Antibody changes at the surface of an AsnC/Lrp ligand-binding domain

The binder covers a patch formed by the target's N-terminus, neighbouring strands, loops and helical edges, and its C-terminal tail. The target is a transcription regulator AsnC/Lrp ligand binding domain-containing protein, and the binder is an antibody Fv, numbered sequentially along each chain.

Target sequence: MITAFVLIKTDASRIPETAEEISAIEGISEVYSVTGEWDLIAVARVAQHEDLADVIADKLSKVPAVVHTTTHIAFRAYSQHDLDAAFALGFEE

Starting design: VH: EVQLVQSGAEVKKPGSSVKVSCKASGGTFSNYAISWVRQAPGQGLEWMGVIYLYDGNTNYAQKFQGRVTITADESTSTAYMELSSLRSEDTAVYYCARQYLLYHPFESWGQGTLVTVSS VL: NFMLTQPHSVSESPGKTVTISCTRSSGKIQYAAVQWYQQRPGSAPTTVIYEYDERPSGVPDRFSGSIDSSSNSASLTISGLKTEDEADYYCQSTDNPDREIVFGGGTKLTVL

Structure prediction before any mutation:
Amino acid sequence: MITAFVLIKTDASRIPETAEEISAIEGISEVYSVTGEWDLIAVARVAQHEDLADVIADKLSKVPAVVHTTTHIAFRAYSQHDLDAAFALGFEE
Amino acid sequence: EVQLVQSGAEVKKPGSSVKVSCKASGGTFSNYAISWVRQAPGQGLEWMGVIYLYDGNTNYAQKFQGRVTITADESTSTAYMELSSLRSEDTAVYYCARQYLLYHPFESWGQGTLVTVSS
Amino acid sequence: NFMLTQPHSVSESPGKTVTISCTRSSGKIQYAAVQWYQQRPGSAPTTVIYEYDERPSGVPDRFSGSIDSSSNSASLTISGLKTEDEADYYCQSTDNPDREIVFGGGTKLTVL
Repeated sequence: MITAFVLIKTDASRIPETAEEISAIEGISEVYSVTGEWDLIAVARVAQHEDLADVIADKLSKVPAVVHTTTHIAFRAYSQHDLDAAFALGFEE
Repeated sequence: EVQLVQSGAEVKKPGSSVKVSCKASGGTFSNYAISWVRQAPGQGLEWMGVIYLYDGNTNYAQKFQGRVTITADESTSTAYMELSSLRSEDTAVYYCARQYLLYHPFESWGQGTLVTVSS
Repeated sequence: NFMLTQPHSVSESPGKTVTISCTRSSGKIQYAAVQWYQQRPGSAPTTVIYEYDERPSGVPDRFSGSIDSSSNSASLTISGLKTEDEADYYCQSTDNPDREIVFGGGTKLTVL
């Protein structure tokens, strides 16, 4: 599974409506309204790298209020929630 | 180390309600979501709904909208599922299951609670 | 809403390979992670594959997951079948717009 963070500038008058529209796109797991230079951060989760082009370039970037995007593809997740450790406790006794 | 322990089996009459509890131990309770999944005898798994513990938001399967209520009590690390207007087809084993986010697997399951609805 | 369709049952001999299919009726399989669960009689389900093809720690490497975007399907493949693999298997995915969780109908695996 491939994860990407899409930083989004929108029409300032339409931030909630734009967030809602982006959140309905297949392959977008979550959308956050944020402070600072950017207006929204969307998280895309897809099976393969090629699927990102469809979600981001073909769908997200065509949302009318979206002015500019910058995409960061994640290499690795680091979290306190570790699925491998959780499953190890269930299986490895 | 994460365990979900559910309340015991119940026998209910049609038209009544049932409330099943699911006590979590291990980890930080508010970092997760708790789903309820039921399984009628000889049938498959059926998702009923979820509570996101960090903000208390819920989402229910359309089939159960209006009959199911999912709640949580952080102070006791316990989630609850209440199903109202019971009918015989609600006879099932009810599982609670824990996941991190919606796209993640159910990493831990309760032992199941048999609810029997008899006339 | 969407459905995940699995064969009702599959059977194969010990040491052989079986593949269990999971076909998504609407929306695309590659846009919502697929999990696979094993359930033995009288027990709660356990995860054998998550995020399409990832194996939890402790699950044997003879279990594998894949997808086929053209048929809009996921597959669980079990090689080197053992009698202990006899169980019910469920695929699971999500409806992104409605944020609902959907299970497949389940597949009973018999090892004879």

All structures and outcomes here reflect a prediction model's reading of the interface, not laboratory measurement. Each mutant is made from and compared with the template, the best design so far.

Light-chain Glu51Trp + Tyr52Met + Ser57His ranks far lower than the starting template. In CDR-L2, Glu51 and Tyr52 originally rest against target Met1, with Tyr52 also reaching target Ala47 and Ser57 meeting target Ala88. The mutant cannot be placed reliably, so the responsible change is unclear.

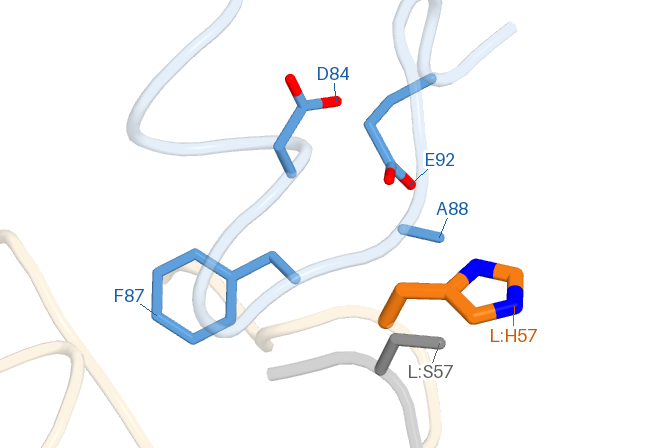
Light-chain Ser57His, with the old side chain gray, the new one orange, and target residues including Phe87 and Ala88 blue. These views use one predicted model apiece and draw its polar contacts as dashes; the text goes by what most predictions agree on, which may be fewer bonds.

With heavy-chain Tyr103Arg + light-chain Glu51Tyr, computed binding goes down. Tyr103, in CDR-H3, hydrogen-bonds to target Arg45 in the template. The new pose is uncertain, but an arginine here could repel Arg45.

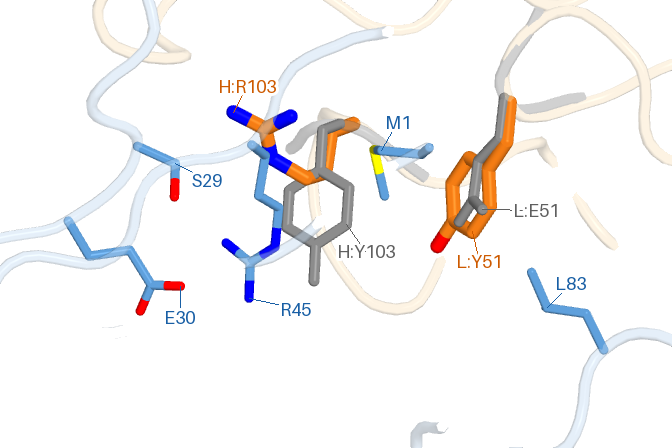
Heavy-chain Tyr103Arg + light-chain Glu51Tyr with target Met1, Glu30 and Arg45.

Heavy-chain Glu107Asp + light-chain Ser57Asp is predicted to be tolerated, and the template stays. Heavy-chain position 107 loses its hydrogen bond to target His81, and both aspartates only graze the tail, suggesting that the original contacts there are dispensable.

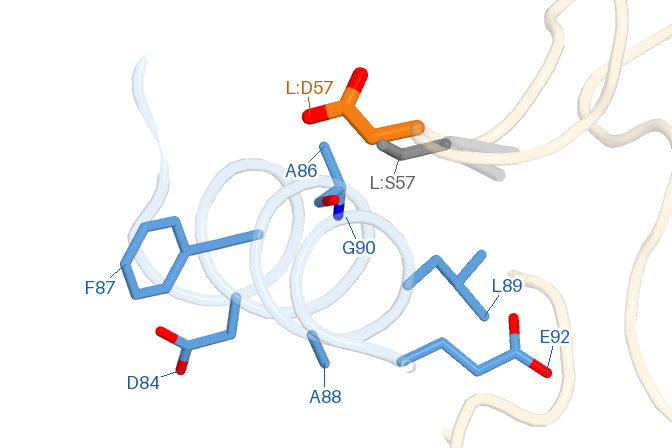
Light-chain Ser57Asp with target Ala86, Phe87, Ala88 and Leu89.

Light-chain Gly27Leu + Glu51Lys is predicted to diminish binding sharply. The glycine, in CDR-L1, only brushes target Glu26, while the glutamate lies against target Met1. Charge reversal or added bulk could be responsible, but no dependable structure distinguishes them.

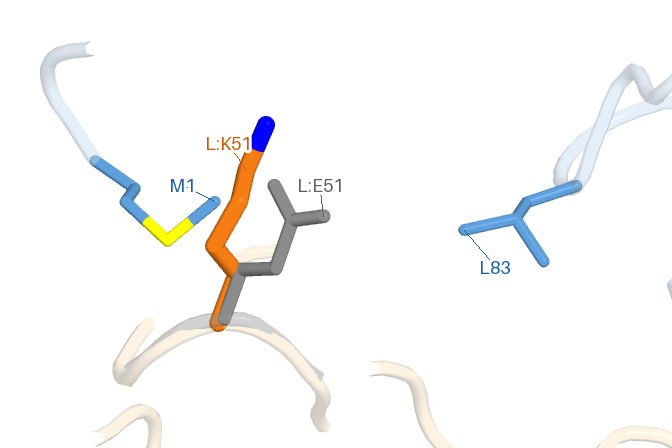
Light-chain Glu51Lys, laid onto the template's pose, with target Met1 and Leu83.

Predicted affinity is lower for light-chain Tyr31Thr + Tyr50Leu + Arg55Lys. In the template, Tyr31 of CDR-L1 covers target Val46 and Val55, framework Tyr50 covers target Leu83 and Phe87, and Arg55 of CDR-L2 skims target Asp84. Smaller side chains may cover these nonpolar patches less well, although the mutant's placement is unresolved.

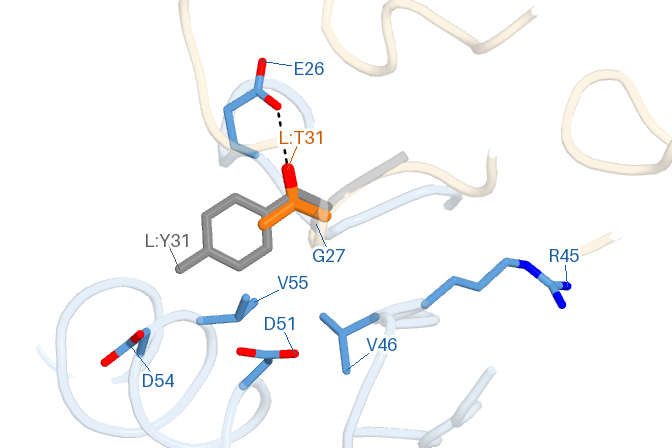
Light-chain Tyr31Thr with target Glu26, Val46, Asp54 and Val55.

Heavy-chain Tyr100Ala + light-chain Tyr50Phe ranks about level and is not kept. The alanine gives up contact with target His81. The phenylalanine, lacking a hydroxyl, loses the hydrogen bond to target Asp84 and settles against target Leu89. The tail again appears accommodating.

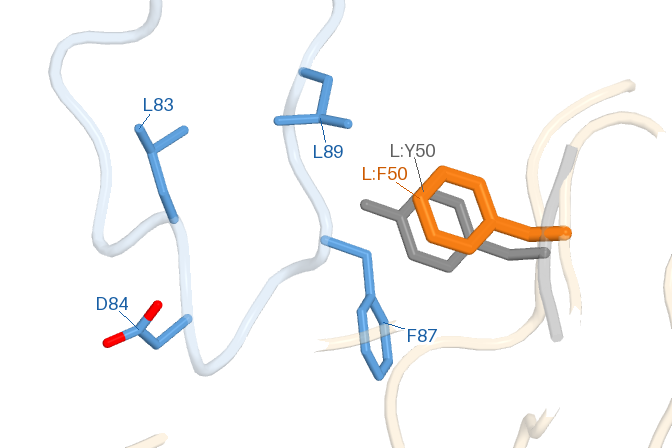
Light-chain Tyr50Phe with target Leu83, Asp84, Phe87 and Leu89.

Heavy-chain Leu101Arg + Tyr103Asp is predicted to boost binding and becomes the template. In CDR-H3, Arg101 turns a marginal contact into a salt bridge with target Glu30, and Asp103 replaces a hydrogen bond to target Arg45 with a salt bridge. As the pose shifts, light-chain Glu51 also pairs with Arg45. Matching these strand charges probably outweighs the packing lost at the tail.

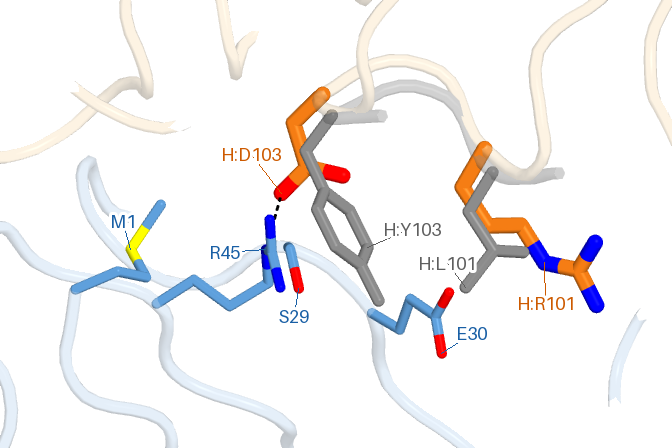
Heavy-chain Leu101Arg + Tyr103Asp with target Ser29, Glu30 and Arg45.

Heavy-chain Tyr100Arg + Asp103Tyr ranks lower than this new template. The arginine trades contact with target His81 for a salt bridge to target Asp82, but the tyrosine scarcely reaches target Arg45. Heavy-chain Arg101 and light-chain Glu51 also lose their bridges, which the new pairing apparently cannot offset.

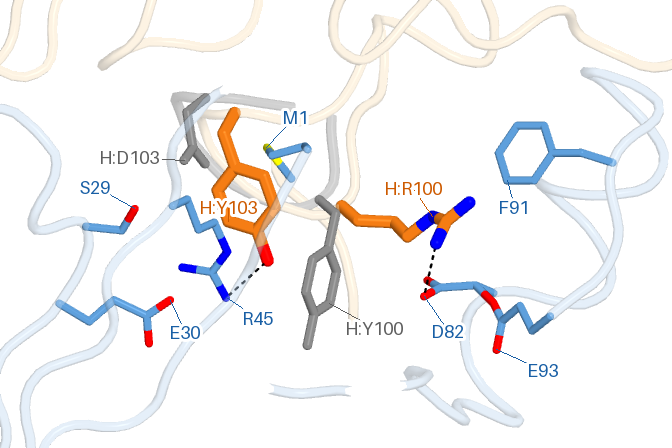
Heavy-chain Tyr100Arg + Asp103Tyr with target Glu30, Arg45 and Asp82.

Heavy-chain Arg98Gln + light-chain Tyr31Phe is predicted to be damaging. Heavy-chain position 98 has no persistent target contact in either form. The phenylalanine retains the tyrosine's packing but cannot hydrogen-bond to target Asp54, and light-chain Glu51 loses its bridge to target Arg45. The shift in pose may matter more than the missing hydroxyl.

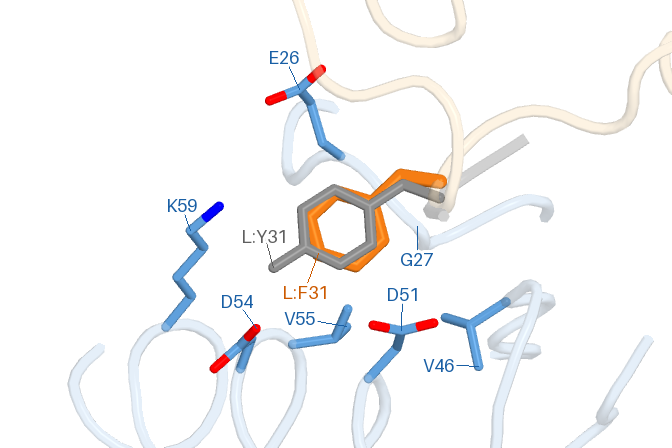
Light-chain Tyr31Phe with target Val46, Asp51, Asp54 and Val55.

For heavy-chain Gly27Arg + light-chain Gln30Phe + light-chain Arg99Ala, computed binding goes down steeply. The original glutamine lies against target Asp51 and shares a backbone hydrogen bond with target Ala47. Arg99 of CDR-L3 grazes target Ser23, and the CDR-H1 glycine makes no lasting contact. Without a trustworthy mutant pose, the cause remains open.

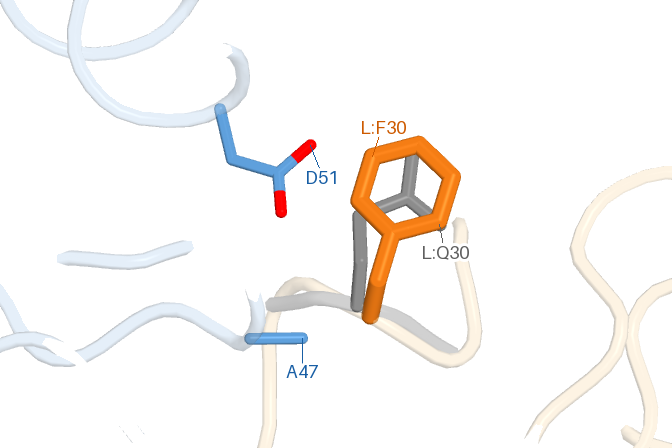
Light-chain Gln30Phe with target Ala47 and Asp51.

Heavy-chain Arg101Gly + Asp103Tyr has lower predicted affinity. The glycine cannot reach target Glu30, and the tyrosine leans on target Ser29 instead of pairing with target Arg45. The bridge from light-chain Glu51 also disappears, so lost charge pairing is a likely explanation.

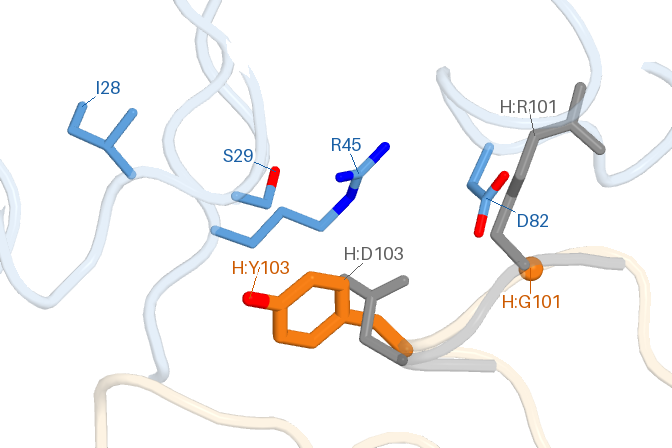
Heavy-chain Arg101Gly + Asp103Tyr with target Ser29 and Arg45, the template laid onto the new pose.

Heavy-chain Arg101Asn + light-chain Pro97Gly leaves computed binding about the same, and the template is retained. The asparagine hydrogen-bonds to target Glu30, suggesting that a neutral polar partner can substitute for the salt bridge. In CDR-L3, both proline and glycine only brush target Ala24.

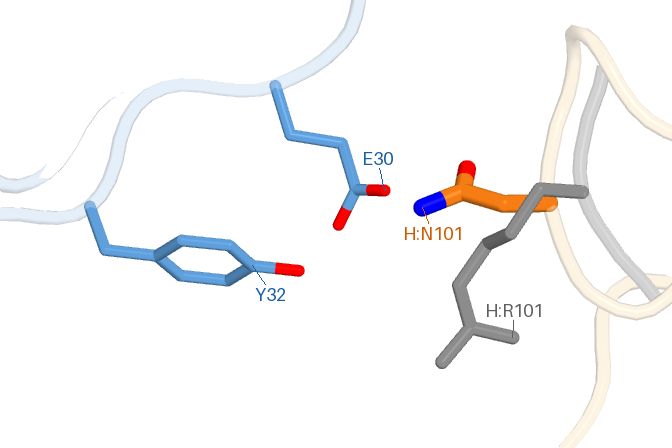
Heavy-chain Arg101Asn with target Glu30 and Tyr32.

Heavy-chain Tyr100Arg + light-chain Tyr52Phe is predicted to be neutral and is not carried forward. The arginine leaves target His81, while the phenylalanine preserves contact with target Met1 and Ala47. The hydroxyl of light-chain Tyr52 therefore seems unnecessary.

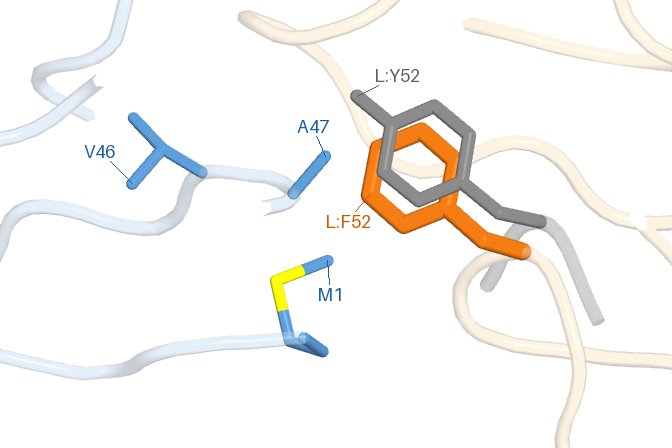
Light-chain Tyr52Phe with target Met1, Val46 and Ala47.

With heavy-chain His104Tyr + heavy-chain Glu107Ser + light-chain Tyr31Leu, predicted affinity is higher, and all three changes enter the template. The new tyrosine keeps the histidine's contact with target Arg45, adds a hydrogen bond to it and reaches target His81. The serine meets target Asp84, where the glutamate only skimmed His81. The leucine gives up the bond to target Asp54 but fits against target Val46 and Val55, and its backbone hydrogen-bonds to that of target Gly27. Any of these could contribute.

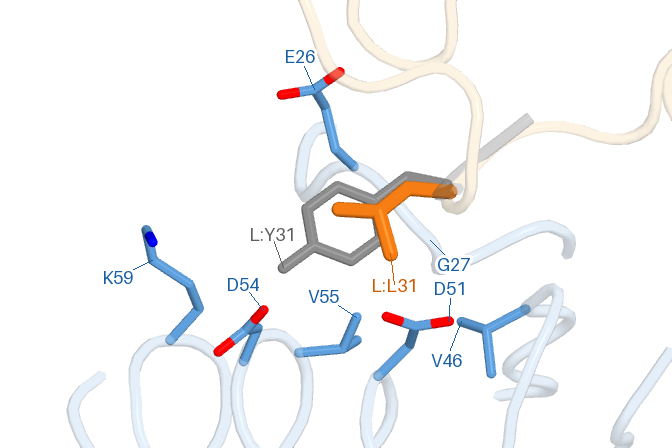
Light-chain Tyr31Leu with target Gly27, Val46, Asp54 and Val55.

Light-chain Tyr52Ile + Arg99Thr is predicted to diminish binding. The isoleucine still touches target Met1 and Ala47, but the short threonine loses the arginine's hydrogen bond to the backbone of target Ser29. Light-chain Leu31 also loses its backbone bond, hinting at a looser hold on the adjoining target loop.

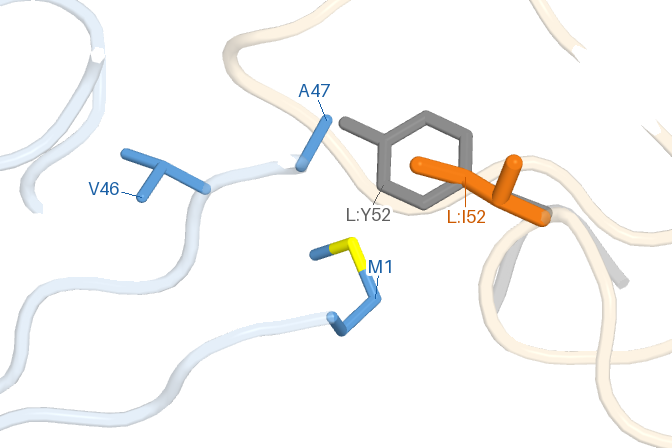
Light-chain Tyr52Ile with target Met1, Val46 and Ala47.

Heavy-chain Tyr52Asn + Asp103Tyr ranks higher and becomes the template. Position 52, in CDR-H2, has no stable target contact before or after. Heavy-chain Tyr103 stays against target Ser29 and exchanges the salt bridge to target Arg45 for a backbone hydrogen bond. Heavy-chain Tyr104 moves its hydrogen bond from Arg45 to target Glu30, which heavy-chain Arg101 releases. Tyr104 was absent from the earlier Asp103Tyr mutants and may explain the different result, though an indirect effect of Tyr52Asn is also possible.

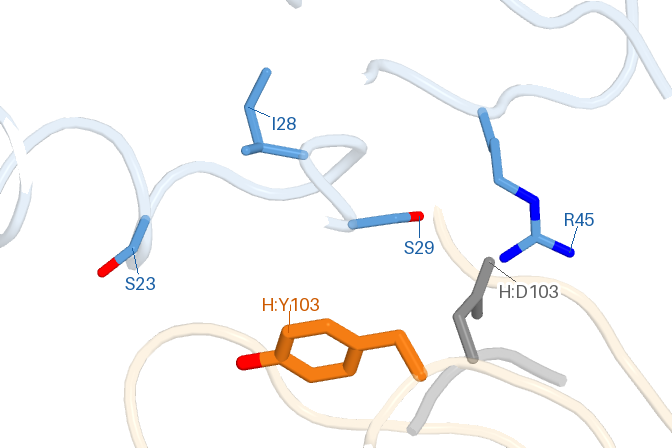
Heavy-chain Asp103Tyr with target Ile28, Ser29 and Arg45.

Light-chain Gly27Asp + Arg99Lys is predicted to be severely damaging. The aspartate presses a negative charge against target Glu26, which the glycine hardly touched. The lysine forms a salt bridge with target Glu20 but loses the arginine's hydrogen bonds to that residue's backbone and to target Ser23. Repulsion and lost bonds plausibly outweigh new packing around target Phe87.

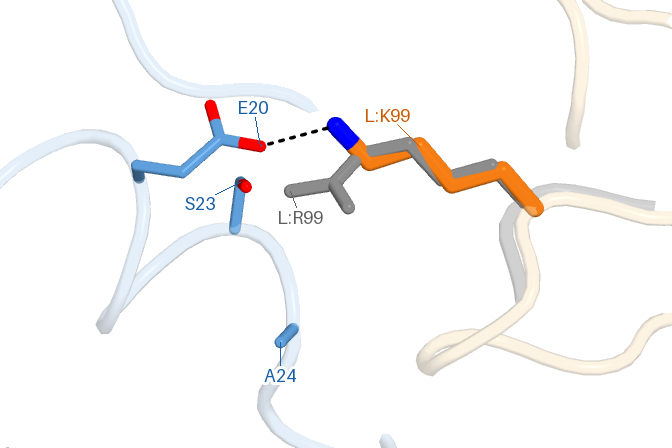
Light-chain Arg99Lys with target Glu20, Ser23 and Ala24.

The best design overall carries heavy-chain Tyr52Asn + Leu101Arg + His104Tyr + Glu107Ser and light-chain Tyr31Leu, with heavy-chain Tyr103 restored. Its predicted affinity is far higher than the starting design's, and its interface is modelled with confidence.

Final design: VH: EVQLVQSGAEVKKPGSSVKVSCKASGGTFSNYAISWVRQAPGQGLEWMGVINLYDGNTNYAQKFQGRVTITADESTSTAYMELSSLRSEDTAVYYCARQYRLYYPFSSWGQGTLVTVSS VL: NFMLTQPHSVSESPGKTVTISCTRSSGKIQLAAVQWYQQRPGSAPTTVIYEYDERPSGVPDRFSGSIDSSSNSASLTISGLKTEDEADYYCQSTDNPDREIVFGGGTKLTVL

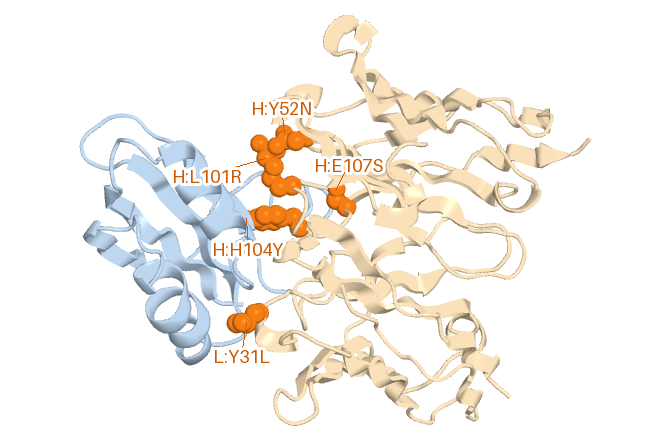
The final complex, with the target pale blue, the binder pale orange, and side chains that differ from the start as orange spheres.

Because every mutant combines changes, preferences at single positions are inferences. The predictions favor a CDR-H3 that engages target Ser29, Glu30 and Arg45, either through a polar or basic residue at heavy-chain 101 with aspartate at 103 or, in the best design, through tyrosines at 103 and 104. On the light chain, they favor leucine at 31 against target Val46 and Val55, an aromatic ring at 52 over target Met1 and Ala47, glutamate at 51 beside target Arg45, and arginine at 99 donating hydrogen bonds near target Glu20 and Ser23. Light-chain Lys28, Gln30 and Asn96 add hydrogen bonds along the target's loops, while contacts with the tail appear more negotiable. The predictions argue against replacing light-chain Glu51 or Arg99, placing like charges beside target Glu26 or Arg45, and leaving target Glu30 and Arg45 without polar partners.